Edits to a minibinder against an Lrp/AsnC family regulator

The target was the leucine-responsive regulatory protein from Aeromonadales, an Lrp/AsnC family transcriptional regulator.

Target sequence: MIDLDTSDLQLLCALRDDCRLSLRDLGEKCSLSAPAVSARIRRLEQAGVIRGYTVTLSDSAFALEVEALIYTKVRFNSIPDYLEYMRSSLAVSSCLKIADEYSYMAIASFKSISQLNNFAMYLEQNFGQSRISIILKKEFINRVPLNFENNCN

Starting binder sequence: GSSRMGRIIVYKDKEGNIVSLVPYFEPNLYSLRMKEEDARELLKKAGVKSELKYVYKEKGYPYPDFRLTLSDEEYERLFKALEELKKEAEQ

Co-folded model of the target and the binder:
Amino acid sequence: MIDLDTSDLQLLCALRDDCRLSLRDLGEKCSLSAPAVSARIRRLEQAGVIRGYTVTLSDSAFALEVEALIYTKVRFNSIPDYLEYMRSSLAVSSCLKIADEYSYMAIASFKSISQLNNFAMYLEQNFGQSRISIILKKEFINRVPLNFENNCN
Amino acid sequence: GSSRMGRIIVYKDKEGNIVSLVPYFEPNLYSLRMKEEDARELLKKAGVKSELKYVYKEKGYPYPDFRLTLSDEEYERLFKALEELKKEAEQ
């Protein structure tokens, strides 16, 4: 829909790496004036290319000791209730519908294995069979795949 | 017990907004999504002593979520009272 030029891609890469950079710093990285950066950011936001800005938080700062991928074979009639449960469960950071026999996957963090177990038991009792994979280490996350090679011009 | 773990309530009120009561993953802990003044009336009607603790407001939902600690008896009373509101909203 919207065409991205080289400056747009450079700006998006700079924002991916640090979205707290000033308009001036972004302009220096992209060879644009601060007003031009601001205008491009607004256009990218309005076009839906930039969907928003967030923060990343430390699990340990909140005493979250275990994080897991939780796959659930959610029964068709249970999907609305499952989704509301996930939205209301502050432990859940992501909930994805996937093309798998386990139709949904959630990422959730807990203060203890007991909390994780209670959560998983509730899912099995109410929504469908669940499978848990505990995350041992996050090598990297939230890395936006930008491909400069195909977007020059 | 185990009986309270199996049920939630989700419905749209007369204004078309989502109201819900969802058990949390700790014993006796629940999340109530409801307009604050209506939540206070509901708790009073159900004889619930628990403090209504504001937690957050989910993007796209006009009502906030409140955290509640409920005994099994309080939960049953609250659930029944909310079922009545759901039936009234769905007629």

All structures and outcomes came from computation, and none from experiment.

Design 1 made R67M in the binder's fifth strand. The starting binder could not be placed reliably on the target, so Arg67 had no known partners. Predicted binding deteriorated relative to the start. The variant's placement was also uncertain, leaving no contacts to explain the cost of trading a charge for a hydrophobic chain.

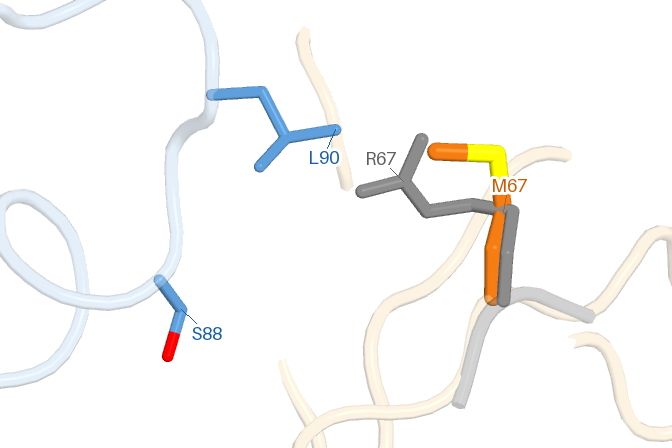
R67M is shown near target Ser88 and Leu90, with the old side chain gray, the new one orange and the target residues blue. Only one of the repeated predictions is pictured each time, with dashes for its possible hydrogen bonds; the text goes by what most predictions agree on, which may be fewer bonds.

Design 2 combined S20Q in the second strand with Y24F in a loop, neither position having assignable contacts. When introduced into the starting binder, the pair was predicted to impair binding. One edit lengthened a polar side chain and the other removed a hydroxyl, but no dependable complex emerged to show which mattered.

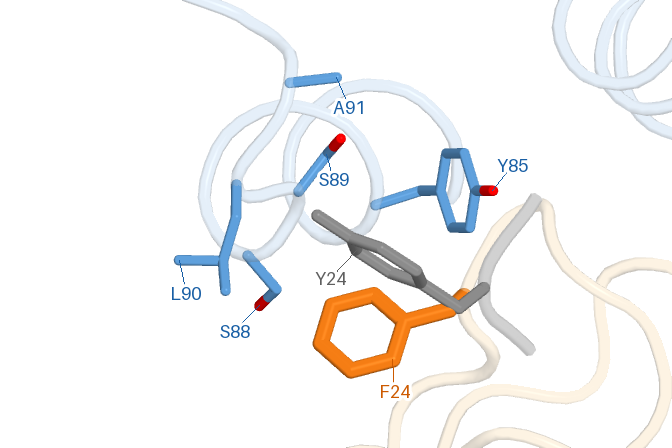
Y24F is shown with target Tyr85, Ser88, Ser89, Leu90 and Ala91.

Design 3 paired P23W in the second strand with E58Q in a loop, again at positions with unknown partners. Incorporating them reduced the expected affinity relative to the start. A bulky indole replaced proline and a negative charge disappeared, while the binding mode stayed unresolved.

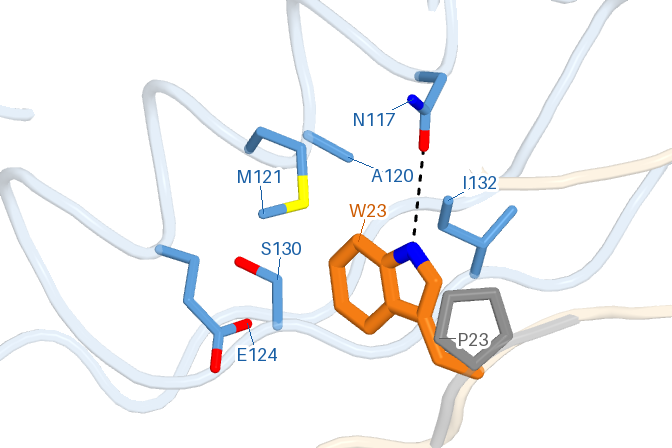
P23W is shown with target Asn117, Ala120, Met121, Glu124, Ser130 and Ile132, with the old binder laid onto the new pose.

Design 4 made M5W at a loop methionine whose contacts were undetermined. With tryptophan in place, the binder underperformed the start in the predictions. The large, rigid ring produced no trustworthy placement, so the reason remained open.

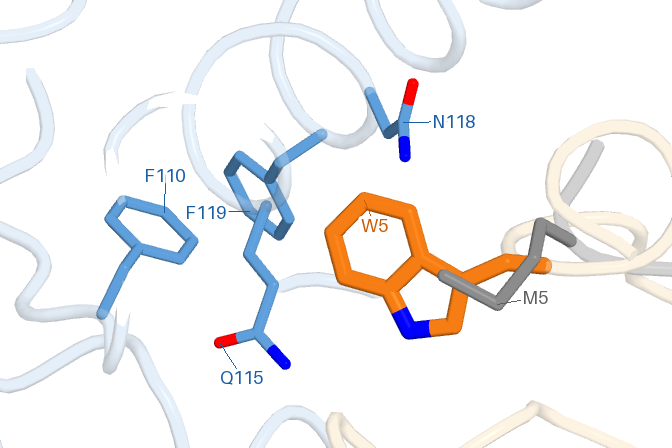
M5W is shown with target Phe110, Gln115, Asn118 and Phe119, with the old binder superimposed on the new pose.

Design 5 joined I8A in a loop to Y56Q in the fourth strand, neither old residue having established contacts. Following these edits, the target was predicted to be bound less well than by the start. Both removed hydrophobic surface, but the model was too uncertain to link that to the result.

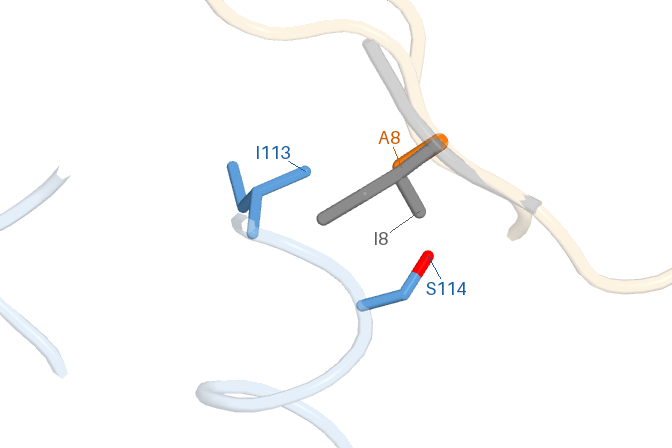
I8A is shown with target Ile113 and Ser114, with the old binder overlaid on the new pose.

Design 6 made F25D in a loop and S31F in the third strand, where the original partners were likewise unknown. Computed binding deteriorated, and the start remained the best design so far. One aromatic ring was removed and another added, with no reliable structure to interpret either change.

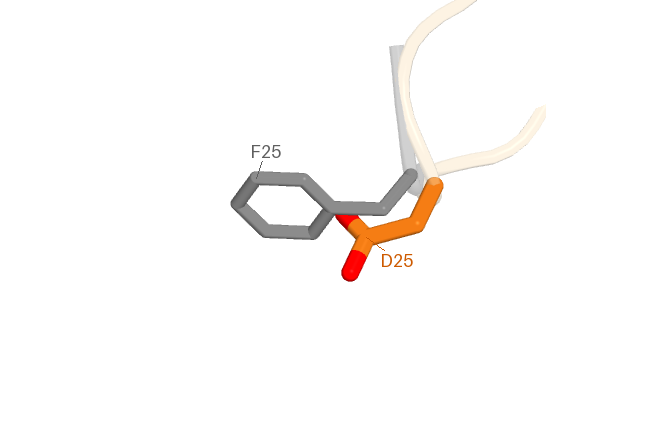
F25D is shown with the old binder laid onto the new pose and no target residue near enough to draw.

Design 7 combined V10R in the first strand with Y24N in a loop, neither position having assignable contacts. When introduced into the starting binder, the pair greatly improved predicted binding, and both edits were carried forward. The binder now took a well-defined position. Its Arg10 lay against Pro80 and Glu84 of a target helix and formed a salt bridge with target Asp81, while its Asn24 only grazed target Tyr85. A long, positive side chain plausibly suited this acidic patch, and removing the ring at position 24 may have relieved crowding. Neither edit was tested alone, so the credit belonged to the pair.

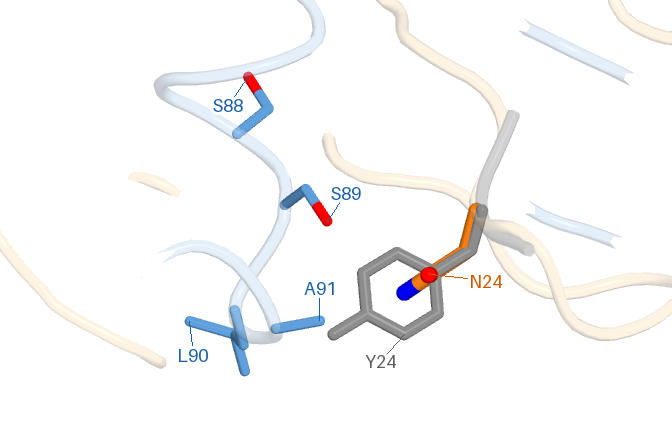
Y24N is shown with target Ser88, Ser89, Leu90 and Ala91.

Design 8 made I8M in a loop, where isoleucine had rested against target Asp81, Tyr85 and Phe127. With methionine in place, the binder was predicted to outperform the best design so far, and the edit was kept. Met8 met target Asp81, Glu84 and Phe127. Its longer, unbranched chain probably adapted better than isoleucine to a surface made of aromatic rings and the carbon stems of acidic residues.

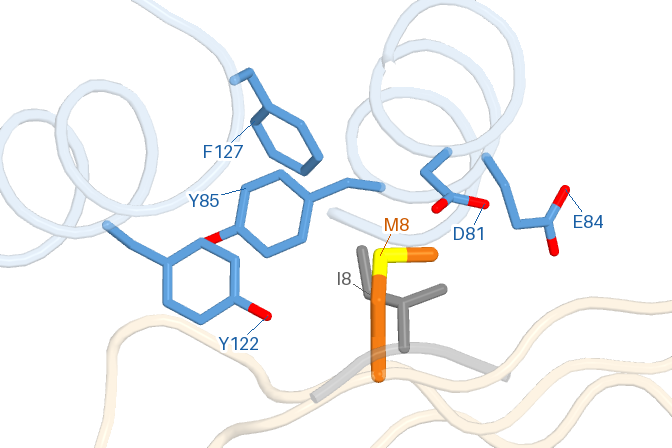
I8M is shown with target Asp81, Glu84, Tyr85, Tyr122 and Phe127.

Design 9 made R67V in the fifth strand, where arginine had only brushed target Leu90. Following the edit, the target was expected to be bound about as well as by the best design so far, and Arg67 was retained. Val67 settled against Leu90. Binder Asn24 also gained contact with that leucine and a hydrogen bond to its backbone, and binder Met5 reached target Asn118. These extra contacts brought no clear advantage, a reminder that more contact need not mean a better design.

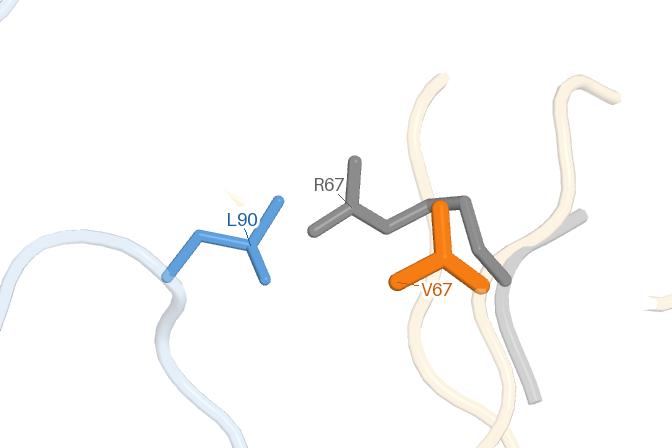
R67V is shown with target Leu90.

Design 10 made E58R in a loop, where glutamate had formed a salt bridge with target Arg87. Modelled binding deteriorated relative to the best design so far, and the edit was dropped. Arg58 lay alongside Arg87 and hydrogen-bonded to its backbone, but this probably could not compensate for replacing opposite charges with like ones. Design 3 had also removed this acid and fared worse, though with a second edit and an uncertain structure.

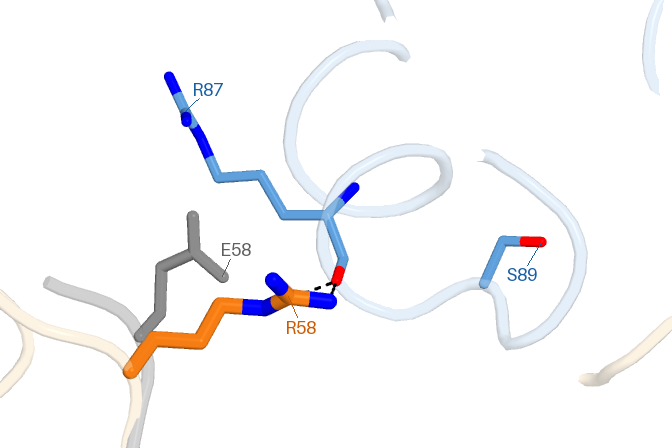
E58R is shown with target Arg87 and Ser89.

Design 11 paired Y61K in a loop with D65V in the fifth strand. Binder Tyr61 had leaned on target Arg87 and hydrogen-bonded to it, while binder Asp65 had sat near the similarly charged target Glu84. Introduced together, the edits improved predicted binding over the best design so far, and both were kept. Val65 contacted target Ser88, and Lys61 still touched Arg87, although it lost the hydrogen bond and brought a like charge close. Elsewhere, binder Met8 gained contact with target Tyr85, binder Ile18 reached target Glu84, and the backbone of binder Pro23 hydrogen-bonded to Tyr85. Relief of the repulsion at Glu84 may have outweighed the new one at Arg87, but no variant separated the two edits.

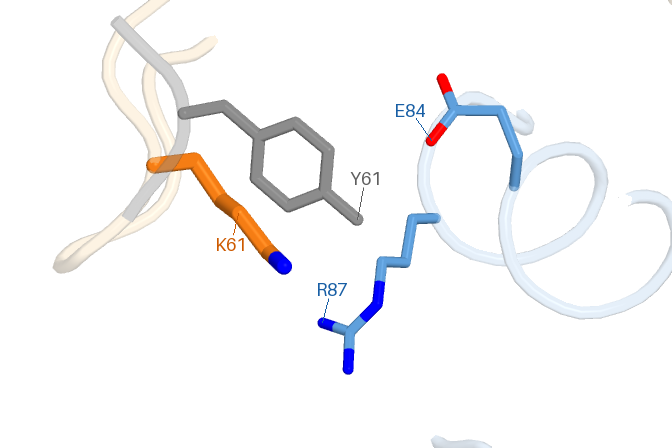
Y61K is shown with target Glu84 and Arg87.

Design 12 combined S2E in a loop with Y56K in the fourth strand. Binder Ser2 had made no lasting contact, and binder Tyr56 had hydrogen-bonded to the backbone of target Arg87. Incorporating the pair reduced expected affinity relative to the best design so far, so neither was retained. Glu2 found no stable partner either, and Lys56 preserved the backbone bond. However, binder Ile18 left target Glu84, and the backbones of binder Pro23 and Phe25 lost their bonds to target Tyr85 and Asn118, respectively. Another positive charge near Arg87 may have shifted the binder, although a role for Glu2 could not be excluded.

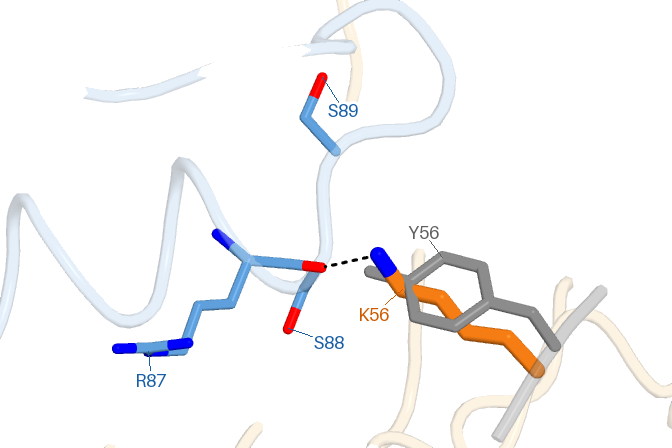
Y56K is shown with target Arg87, Ser88 and Ser89.

Design 13 made two loop edits, M8V and F25D. Met8 had nestled among target Asp81, Glu84, Tyr85 and Phe127, with its backbone bonded to target Tyr122. Phe25 had lain against target Leu90, Ala91, Phe110 and Gln115, with its backbone bonded to target Asn118. With both edits in place, the binder fell far short of the best design so far in the predictions and was discarded. Val8 reached only Asp81 and Tyr85, while Asp25 hydrogen-bonded to Gln115 and touched target Phe119. Binder Arg10 no longer packed against Asp81, nor binder Ile18 against Glu84, and binder Pro23 lost its bond to Tyr85. Shortening one hydrophobic side chain and putting a charge into the other's largely nonpolar site probably undermined both patches, in unknown proportions.

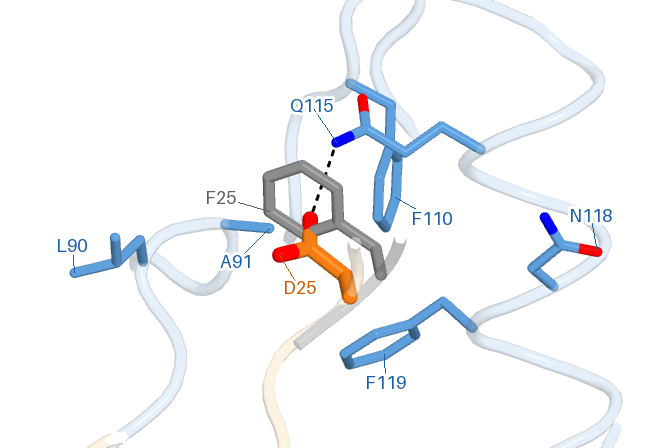
F25D is shown with target Leu90, Ala91, Phe110, Gln115, Asn118 and Phe119.

Design 14 made S31N in the third strand, where serine had fitted against target Ser88 and hydrogen-bonded to its backbone. Following the edit, the target was predicted to be bound less well than by the best design so far, so serine stayed. Asn31 kept the hydrogen bond but not the close fit. Binder Tyr56 gained contact with target Leu90, but binder Asn24 lost its hold on that residue and binder Pro23 its bond to target Tyr85. The position seemed to need a small side chain, consistent with the less informative S31F in design 6.

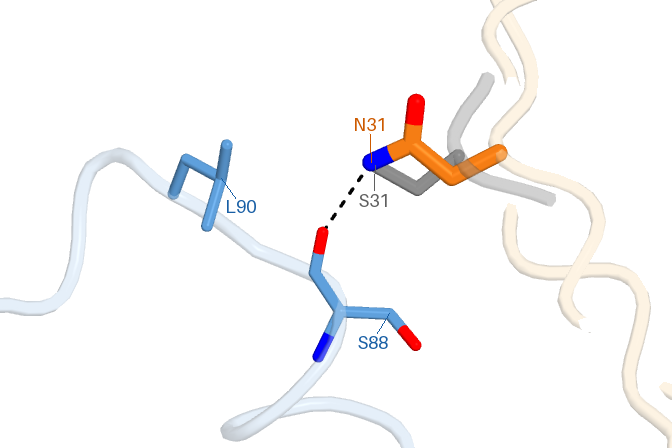
S31N is shown with target Ser88 and Leu90.

Design 15 joined N24L in a loop to L29I in the third strand. Both old residues had contacted target Leu90, and Asn24 had also hydrogen-bonded to its backbone. When introduced into the best design so far, the edits impaired computed binding and were set aside. Leu24 only skimmed target Tyr85, Ser88 and Ser89, and Ile29 had no persistent partner. Binder Phe25 and Tyr56 gained packing against target Asn118 and Leu90, respectively, but binder Arg10, Ile18 and Pro23 lost some along the acidic helix. Leucine's side chain cannot form the amide's hydrogen bond and isoleucine branches nearer the backbone than leucine, so either edit could have loosened the fit around Leu90.

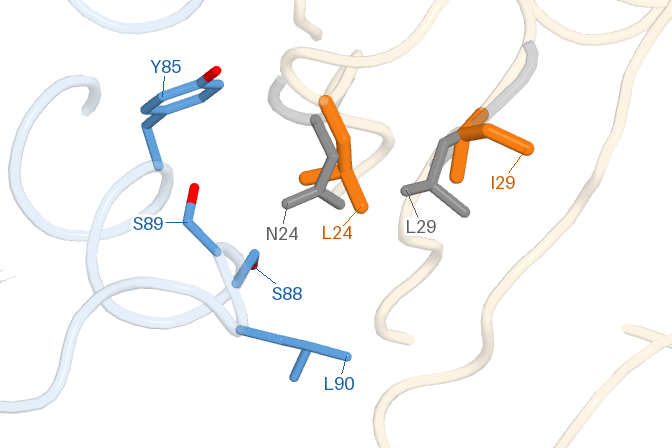
N24L and L29I are shown with target Tyr85, Ser88, Ser89 and Leu90.

The best design overall was design 11, which carried I8M, V10R, Y24N, Y61K and D65V. It was predicted to bind far better than the start, through a confidently modelled interface.

Final binder sequence: GSSRMGRMIRYKDKEGNIVSLVPNFEPNLYSLRMKEEDARELLKKAGVKSELKYVYKEKGKPYPVFRLTLSDEEYERLFKALEELKKEAEQ

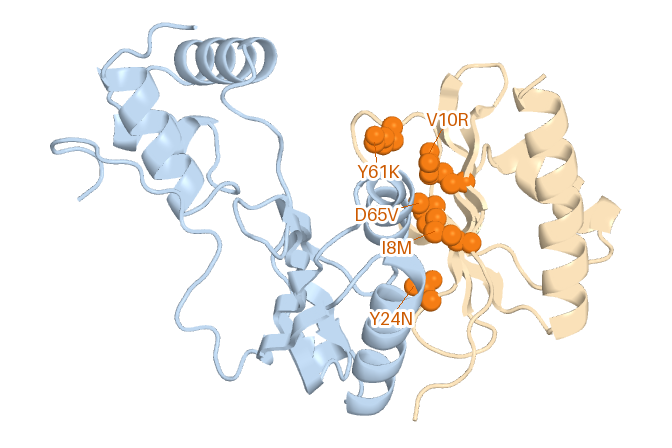
The whole final complex is shown with the target pale blue, the binder pale orange and the side chains that differ from the start as orange spheres.

The predictions favored a binder that complemented the charges along the target's helix from Pro80 to Ser88. Binder Arg10 and Arg33 formed salt bridges with target Asp81 and Glu84, respectively, and binder Glu58 formed one with target Arg87. A neutral valine at binder position 65, tested only alongside Lys61, was preferred to an acid near Glu84.

They also favored a long, flexible hydrophobic residue at binder position 8, against target Tyr85 and Phe127, and an aromatic ring at position 25, against target Leu90, Ala91 and Phe110. Compact polar side chains at binder positions 24 and 31 suited the backbone of target Leu90 and Ser88, with binder Leu29 supporting the fit. The predictions argued against a positive charge at binder position 58 and extra bulk at 31. Less certainly, because the edits came in pairs, they argued against a short side chain at 8, a large nonpolar one at 24, an acid at 25 and the loss of tyrosine at 56.